The target is a DUF3219 family protein from Metabacillus.

Target sequence: MKMINEIIINDTILPIKDYKQDGKAGKLQISVKFNVSSDQYHDMTTMLYKDKFSIKVPQKNLLFEAKITQYATSITNLYKKEQVGVFKVTFTER

Starting binder: NEEEEEELLKRIEDLKEKLAEEEPDLEEIRKELIQLIKEMIKYLSERGAKGYAAFLEDILEKAKRAEDKVSFAIMLDLVLYSFLSAVEEIKKRQ

Backbone model:
């Protein structure tokens, strides 16, 4: 079974641990989960706070422009330096 | 002081709860977020964290233009992580 384990967002390579692809209403939709260490929360959120993304999934030979249509995080203790948060993001084709 | 810091952080969590409601009032959330960011800027400026205060001023302008739930969700996290990073920097100087 082939696991999709990376996504490229605006030329940033991001390892992912969960990948779901959907093509409802003729528009491509990709949902991913990835881990972010607590020292990278600010940089990751800054990158995600944009209105347009170039999304590449090399293992699926996919390239498309997207916006974020779902965003959630699972962060439990904001003061713990070694904490790992889980980000769940859905990119929808523009 | 720590009491003031905790109050500002609590208000972010309150806004996240309001945003998670079934039909959130985005204009109410915008108004409250703008006021909160202004108070955070003041708090940080008074304590010498001018780089982070300037970053929050940029986010403040973006809060005036945010138009959907996802944009607010990411912005609330960006504000939260920026403020926490700034507070950590302030505490290291002491």
């Amino acid at each position: 079974m082939k696991m999709i384990n990376e996504i490229i967002i605006n030329d940033t390579i991001l390892p992912i641990k969960d990948y779901k692809q959907d093509g409802k209403a003729g528009k491509l939709q990709i949902s991913v989960k990835f881990n972010v260490s607590s020292d990278q929360y600010h940089d990751m959120t800054t990158m995600l706070y944009k209105d347009k993304f170039s999304i590449k999934v090399p293992q699926k030979n996919l390239l498309f422009e997207a916006k974020i249509t779902q965003y959630a995080t699972s962060i439990t203790n904001l003061y713990k330096k070694e904490q790992v948060g889980v980000f769940k993001v859905t990119f929808t084709e523009r | 002081n720590e009491e003031e810091e905790e109050e500002l952080l609590k208000r972010i969590e309150d806004l996240k709860e309001k945003l998670a409601e079934e039909e959130p009032d985005l204009e109410e959330i915008r108004k409250e977020l703008i006021q909160l960011i202004k108070e955070m800027i003041k708090y940080l400026s008074e304590r010498g964290a001018k780089g982070y205060a300037a970053f929050l001023e940029d986010i403040l302008e973006k809060a005036k233009r945010a138009e959907d739930k996802v944009s607010f969700a990411i912005m609330l996290d960006l504000v939260l992580y920026s403020f926490l990073s700034a507070v950590e920097e302030i505490k290291k100087r002491q």

All structures and outcomes here are computed rather than measured, and real binding may differ.

## Variant 1: S82T

Ser82, in the binder's helix 4, hydrogen-bonds to target His42. The predicted outcome of S82T is a gain of affinity, and this variant becomes the current lead. Threonine keeps the bond. Its extra methyl may steady the hydroxyl, though the contacts show no difference.

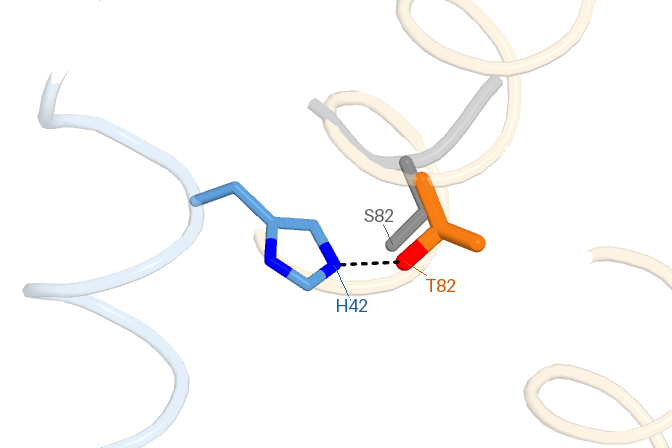
S82T beside target His42, with the old side chain gray, the new one orange and target residues blue. Only one of the repeated predictions is pictured each time, with dashes for its possible hydrogen bonds; only those that persist from model to model count as bonds in the text.

## Variant 2: L9M/I74L

Binder Leu9, in helix 1, rests on target Tyr79, while Ile74, in helix 4, packs against target Tyr49, Ile68 and Tyr71. L9M/I74L appears to leave predicted binding about unchanged, so the lead stays. Met9 still meets Tyr79, and Leu74 keeps Tyr71 while trading its other partners for target Leu48. Similar hydrophobic bulk probably makes up for the change in shape.

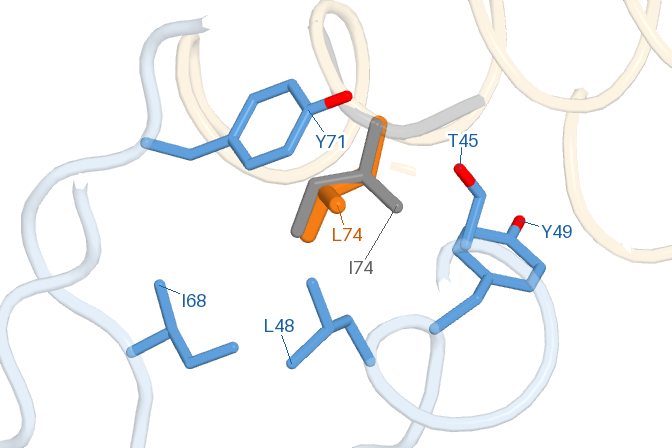
I74L among target Leu48, Tyr49, Ile68 and Tyr71.

## Variant 3: I59V

Ile59, in the binder's helix 3, only grazes target Tyr49. With I59V in place, the binder is predicted to match the current lead, which is retained. Val59 has no stable contact, and binder Leu78 loses target His42. Both contacts seem dispensable.

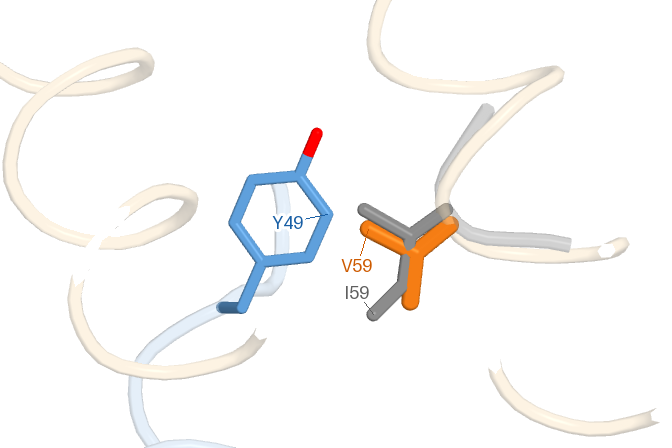
I59V near target Tyr49.

## Variant 4: I74T/L80M

Binder Ile74 sits against target Tyr49, Ile68 and Tyr71, and binder Leu80 against target Leu78. With I74T/L80M, the complex is expected to form less readily, and both mutations are dropped. Met80 keeps its partner, but Thr74 reaches only Tyr71, and binder Leu78 loses target His42. A smaller, polar residue in a hydrophobic patch is the likelier cause, although the two mutations are not separated.

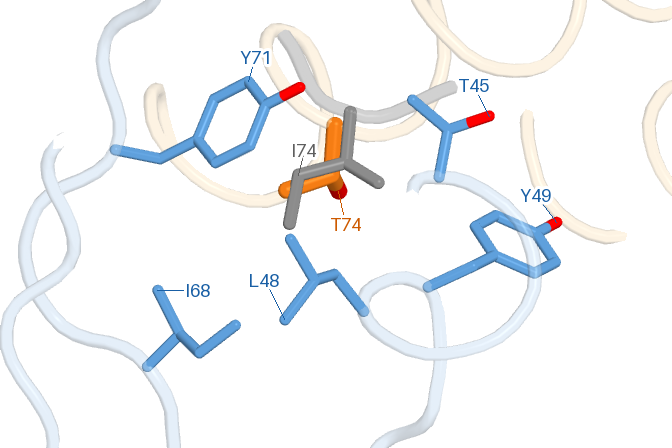
I74T facing target Tyr49, Ile68 and Tyr71.

## Variant 5: I74S

Here binder Ile74, with the same three partners, changes alone. What I74S does to predicted binding is reduce it sharply, so the lead stands. Ser74 touches only target Tyr71. Binder Glu13 picks up target Leu78, but binder Ala73, Leu78 and Leu84 each lose a contact. Across leucine, threonine and serine, the trend suggests that position 74 needs nonpolar bulk.

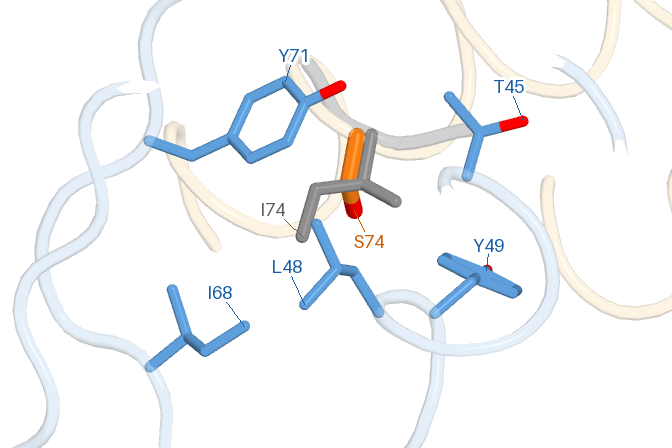
I74S with target Tyr49, Ile68 and Tyr71.

## Variant 6: V70H

Val70, in the binder's helix 4, lies on the target strand at Ile68 and Thr69. For V70H, the prediction is a large loss of affinity, and it is discarded. His70 keeps both contacts and even hydrogen-bonds to the backbone of Ile68, so the contacts do not explain the loss. A larger, polar ring may be costly to bury here.

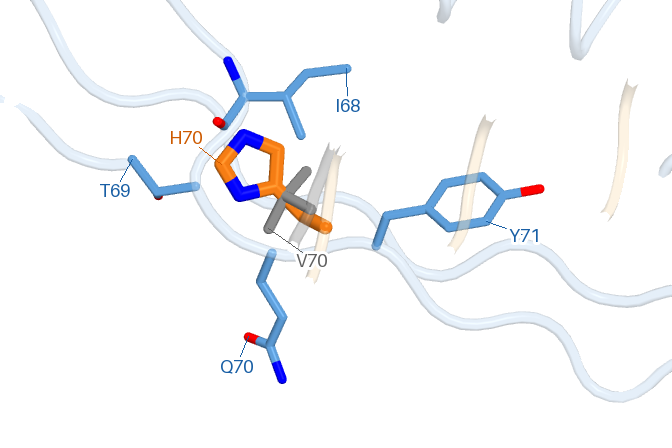
V70H against target Ile68 and Thr69.

## Variant 7: E13D/A73P

Binder Glu13, in helix 1, brushes target Leu78, and Ala73, in helix 4, packs against target Tyr71. E13D/A73P appears to impair modelled binding and is not kept. Asp13 makes no lasting contact, Pro73 stays on Tyr71, and binder Val70 gains target Gln70. Proline lacks a backbone amide hydrogen and may strain the helix, but its effect is not isolated.

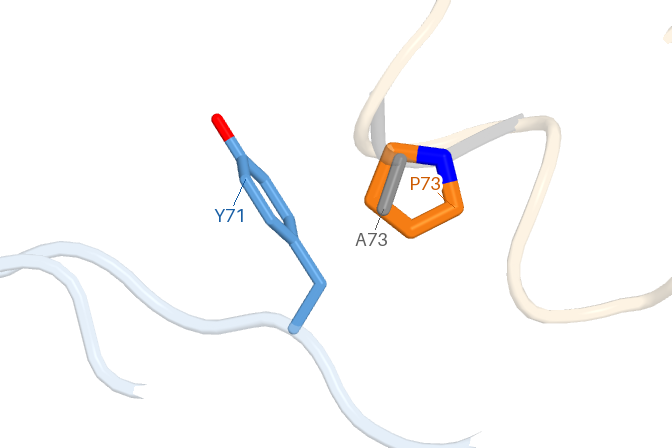
A73P next to target Tyr71.

## Variant 8: A73G/Y81S

Binder Ala73 touches target Tyr71, and binder Tyr81, further along helix 4, packs against target Tyr41, His42 and Thr45. With A73G/Y81S, the binder is predicted to outbind the current lead and replaces it.

Gly73 hardly reaches Tyr71. Ser81 still touches Tyr41 and His42 and now hydrogen-bonds to His42 and Thr45. Binder Asp77 gains a hydrogen bond to target Tyr41, and binder Lys16 one to target Thr73, while losses include the salt bridge from binder Glu88 to target Lys81. Smaller side chains may let the helix settle into better polar contacts, though neither mutation can be credited alone.

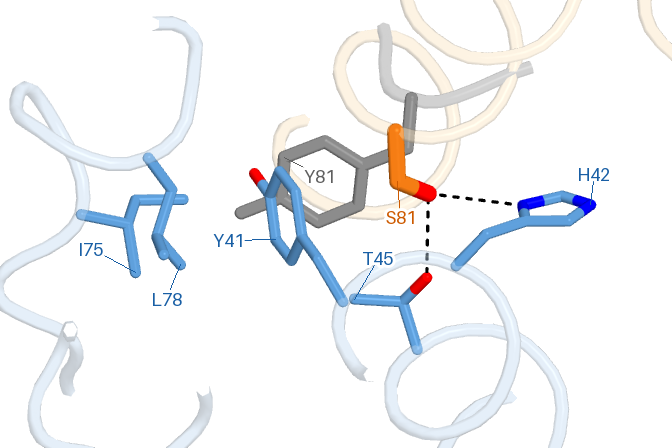
Y81S beside target Tyr41, His42 and Thr45.

## Variant 9: D77S

Binder Asp77, in helix 4, hydrogen-bonds to target Tyr41, Tyr71 and Thr73 and also touches target Ile75. After D77S, the complex is expected to form far less readily, so aspartate stays. Ser77 keeps only the bond to Tyr71 and leans on target Thr45, while binder Lys16 and Leu84 lose contacts too. One short hydroxyl probably cannot replace a carboxylate that accepts several hydrogen bonds.

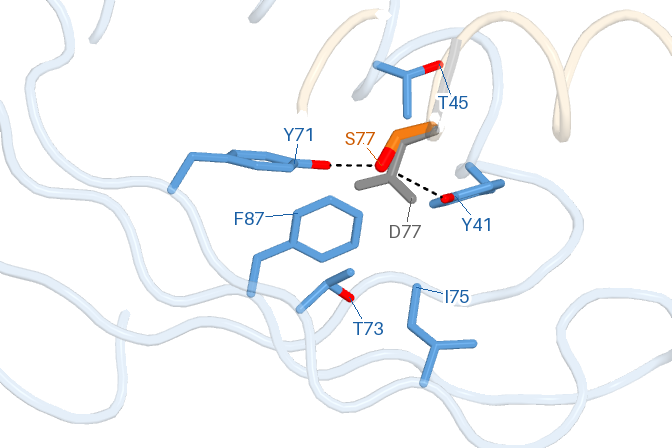
D77S among target Tyr41, Thr45, Tyr71 and Thr73.

## Variant 10: V70T/S85Q

Binder Val70 now covers target Ile68, Thr69 and Gln70, while Ser85, in helix 4, skims target His42. V70T/S85Q reduces predicted binding and is set aside. Thr70 packs only on Ile68 but bonds to the backbone of Thr69. Gln85 bonds to His42, as binder Ser81 and Thr82 lose their bond and packing there, respectively. Glutamine may merely displace its neighbors, or position 70 may again disfavor polarity.

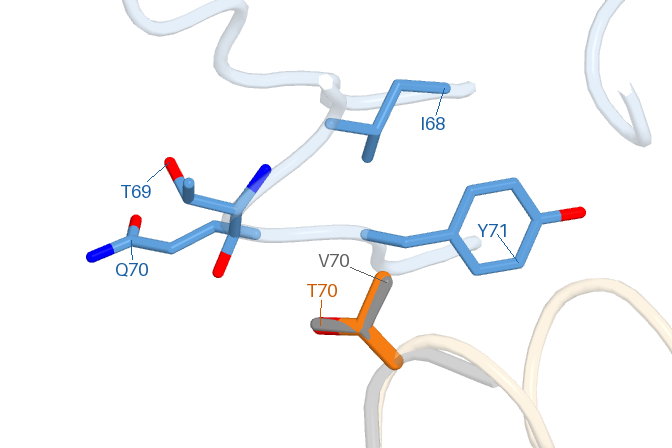
V70T along target Ile68, Thr69 and Gln70.

## Variant 11: L80F/T82M/L84Y

In the binder's helix 4, Leu80 touches target Tyr41, Thr82 touches target His42, and Leu84 spans target Tyr41 and Tyr79. The predicted outcome of L80F/T82M/L84Y is a steep loss of affinity, leaving the lead unchanged. Met82 stays on His42, but Phe80 and Tyr84 pack only on Tyr79, and binder Ile74 loses target Ile68. The rings may be too bulky to fit beside Tyr41.

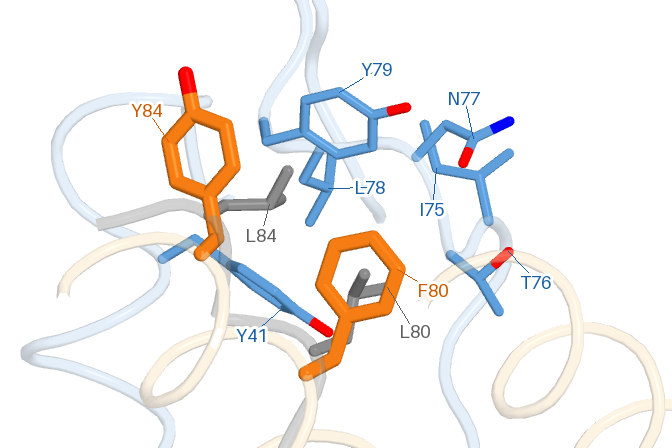
L84Y and L80F near target Tyr41 and Tyr79.

## Variant 12: K62E/L84Y

Binder Lys62, in helix 3, lies against target Tyr49, and binder Leu84 against target Tyr41 and Tyr79. K62E/L84Y appears to impair predicted binding severely and is dropped. Glu62 still meets Tyr49. Tyr84 bonds to the backbone of Tyr79 and reaches target Lys80, but again leaves Tyr41. That repeated loss casts suspicion on L84Y, though the charge reversal at 62 may contribute.

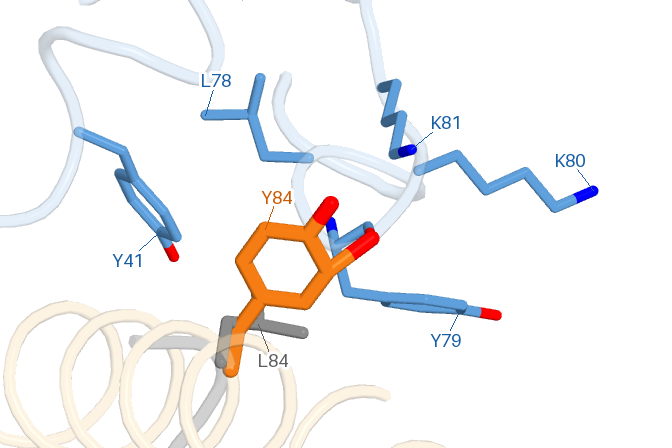
L84Y with target Tyr41, Tyr79 and Lys80.

## Variant 13: D77L

Binder Asp77 holds target Tyr41, Tyr71 and Thr73 through hydrogen bonds. With D77L, the binder is predicted to fall far short of the current lead, which remains. No reliable bound arrangement emerges, so the new contacts are unknown. Leucine is similar to aspartate in shape but cannot accept side-chain hydrogen bonds, suggesting that filling the space is not enough.

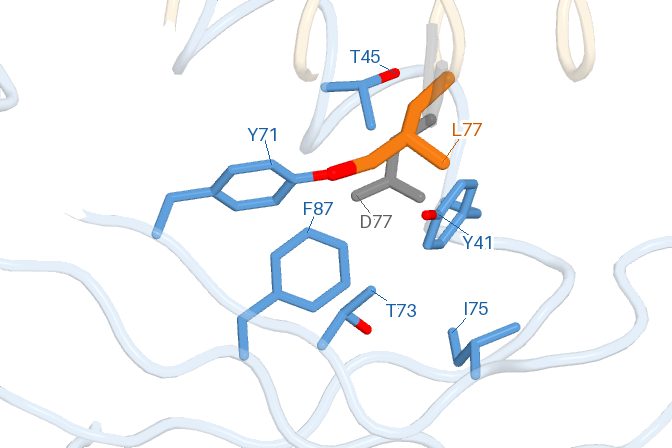
D77L at the site of target Tyr41, Tyr71 and Thr73.

## Variant 14: I59V/L78V/S85V

Binder Ile59 and Ser85 lightly touch target Tyr49 and His42, respectively, while binder Leu78 lies on the target helix at Thr45, Thr46 and Tyr49. With I59V/L78V/S85V, the complex is expected to form more readily, and this becomes the current lead.

Val78 keeps Thr45 and Tyr49, and Val85 packs against His42. Binder Val59 and Phe55 now pack on Tyr49, and binder Asp58 hydrogen-bonds to it, although binder Asp77 and Ser81 each give up a bond. Shortening residue 78 may let helix 3 close around Tyr49. I59V alone made little difference earlier, so the gain probably involves the other mutations.

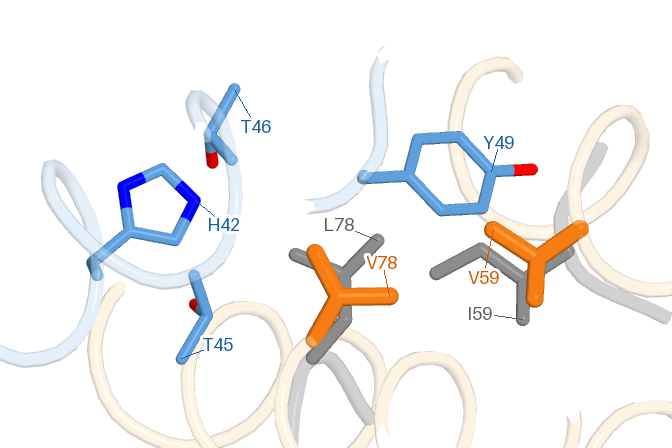
L78V and I59V near target Thr45 and Tyr49.

## Variant 15: E13N

Binder Glu13 now rests on Tyr79, in a target loop. E13N does essentially nothing to predicted binding and is not adopted. Asn13 keeps that contact, while binder Val70 loses target Thr69. The charge at position 13 seems unimportant.

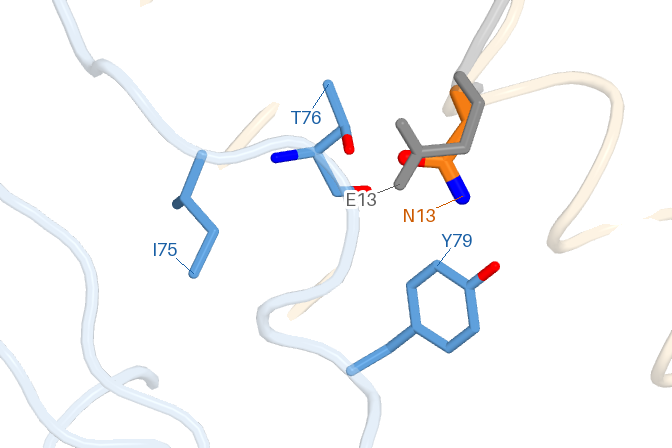
E13N beside target Tyr79.

## Variant 16: K16F/D77G/T82I

Binder Lys16, in helix 1, grazes target Tyr41, Thr73 and Ile75. Binder Asp77 bonds to target Tyr41 and Tyr71, and binder Thr82 to target His42. For K16F/D77G/T82I, a large loss of affinity is predicted, and the lead stays. Phe16 scarcely reaches Tyr41, Gly77 offers only a backbone bond to it, and Ile82 touches His42 without bonding. Given the other substitutions at 77, losing the carboxylate is probably the main cost.

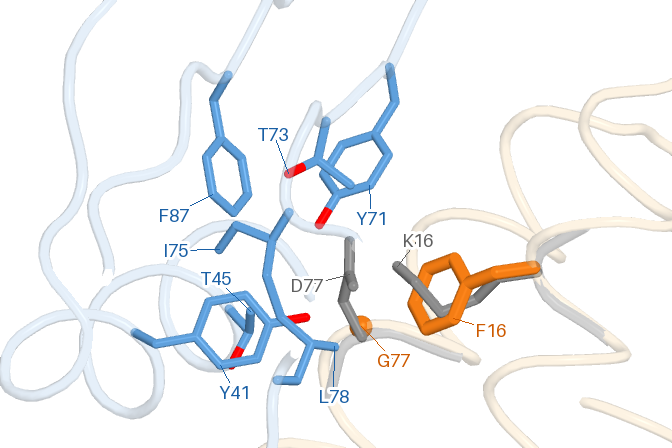
D77G and K16F near target Tyr41, Tyr71 and Thr73.

## Variant 17: E13D/L80R/T82N

Binder Glu13 touches target Tyr79, binder Leu80 touches target Tyr41, and binder Thr82 bonds to target His42. E13D/L80R/T82N appears to have little effect on modelled binding and is not carried forward. Asp13 loses its contact, but Arg80 both packs against and bonds to Tyr41, and Asn82 does likewise with His42. Keeping those two partners may be what makes the changes tolerable.

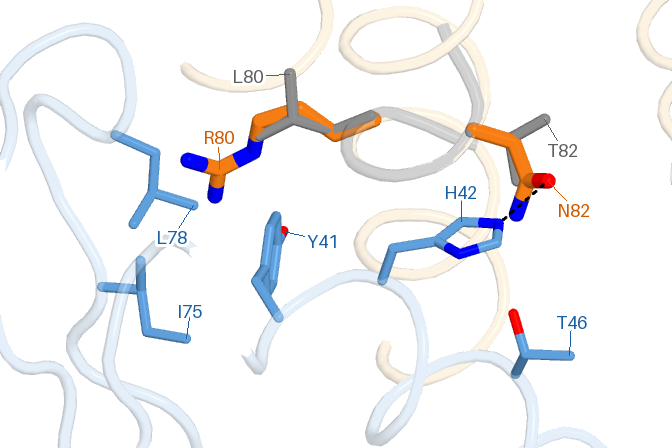
L80R and T82N with target Tyr41 and His42.

## Variant 18: K10E

Lys10, in the binder's helix 1, has no persistent contact with the target. With K10E, the binder is predicted to match the current lead, which is kept. Glu10 makes no stable contact either, which probably explains why reversing the charge matters so little.

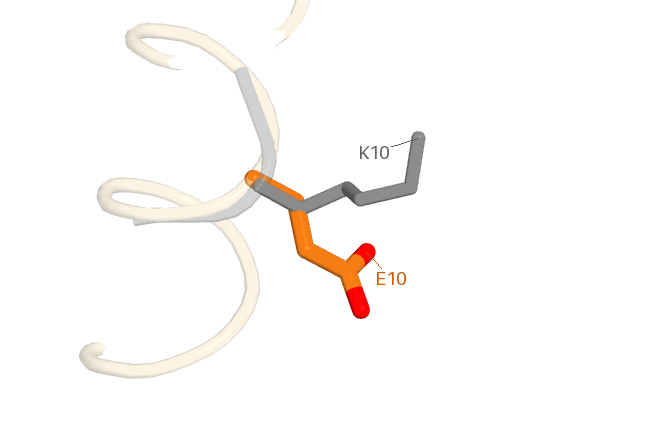
K10E, with no target residue close enough to draw.

## Variant 19: K62I

Binder Lys62 packs against target Tyr49. After K62I, the complex is expected to form less readily, so lysine stays. Ile62 still touches Tyr49, but binder Asp58 loses its hydrogen bond to that residue. Lysine may help position Asp58, one helical turn away, through a charge attraction that neither isoleucine nor glutamate supplies.

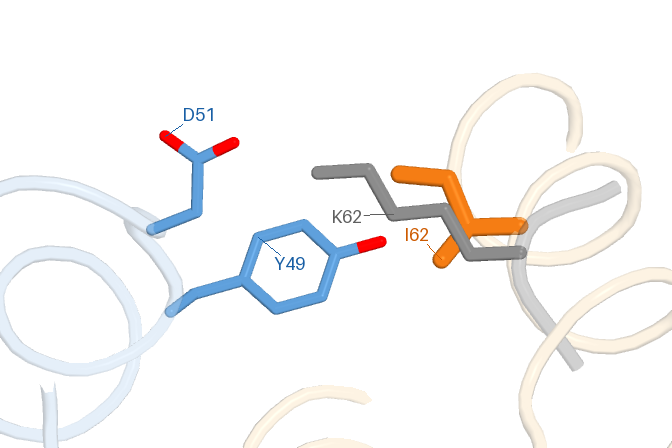
K62I near target Tyr49 and Asp51.

## What the target wants

The best design is variant 14, carrying I59V/A73G/L78V/Y81S/S82T/S85V. It is predicted to bind far better than the starting design, with a confidently modelled interface.

Final binder: NEEEEEELLKRIEDLKEKLAEEEPDLEEIRKELIQLIKEMIKYLSERGAKGYAAFLEDVLEKAKRAEDKVSFGIMLDVVLSTFLVAVEEIKKRQ

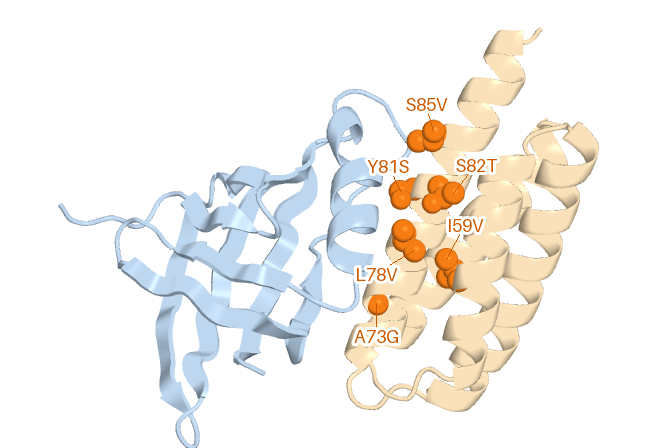
The final complex, with the target pale blue, the binder pale orange and side chains that differ from the start as orange spheres.

The predictions favor an interface carried by the binder's helix 4. They favor aspartate at 77, bonded to target Tyr41 and Tyr71, and hydrophobic residues against the target strand: valine at 70 and isoleucine, or possibly leucine, at 74. Along the target helix, they favor compact side chains, with valine at 78 and 85, serine at 81 bonding to Thr45, and threonine or perhaps asparagine at 82 bonding to His42. The evidence for 78, 81 and 85, as for glycine at 73, comes only from combined mutations. Binder Leu80 and Leu84 cover target Tyr41, while Phe55, Asp58, Val59 and Lys62 of helix 3 surround target Tyr49. Binder positions 10 and 13 look permissive.

The predictions disfavor replacing binder Asp77 or Lys62, polar residues at 70, small polar ones at 74 and, less certainly, proline at 73 and aromatic rings at 80 or 84. An added hydrogen bond does not by itself predict stronger binding, so judge each against the packing it disturbs.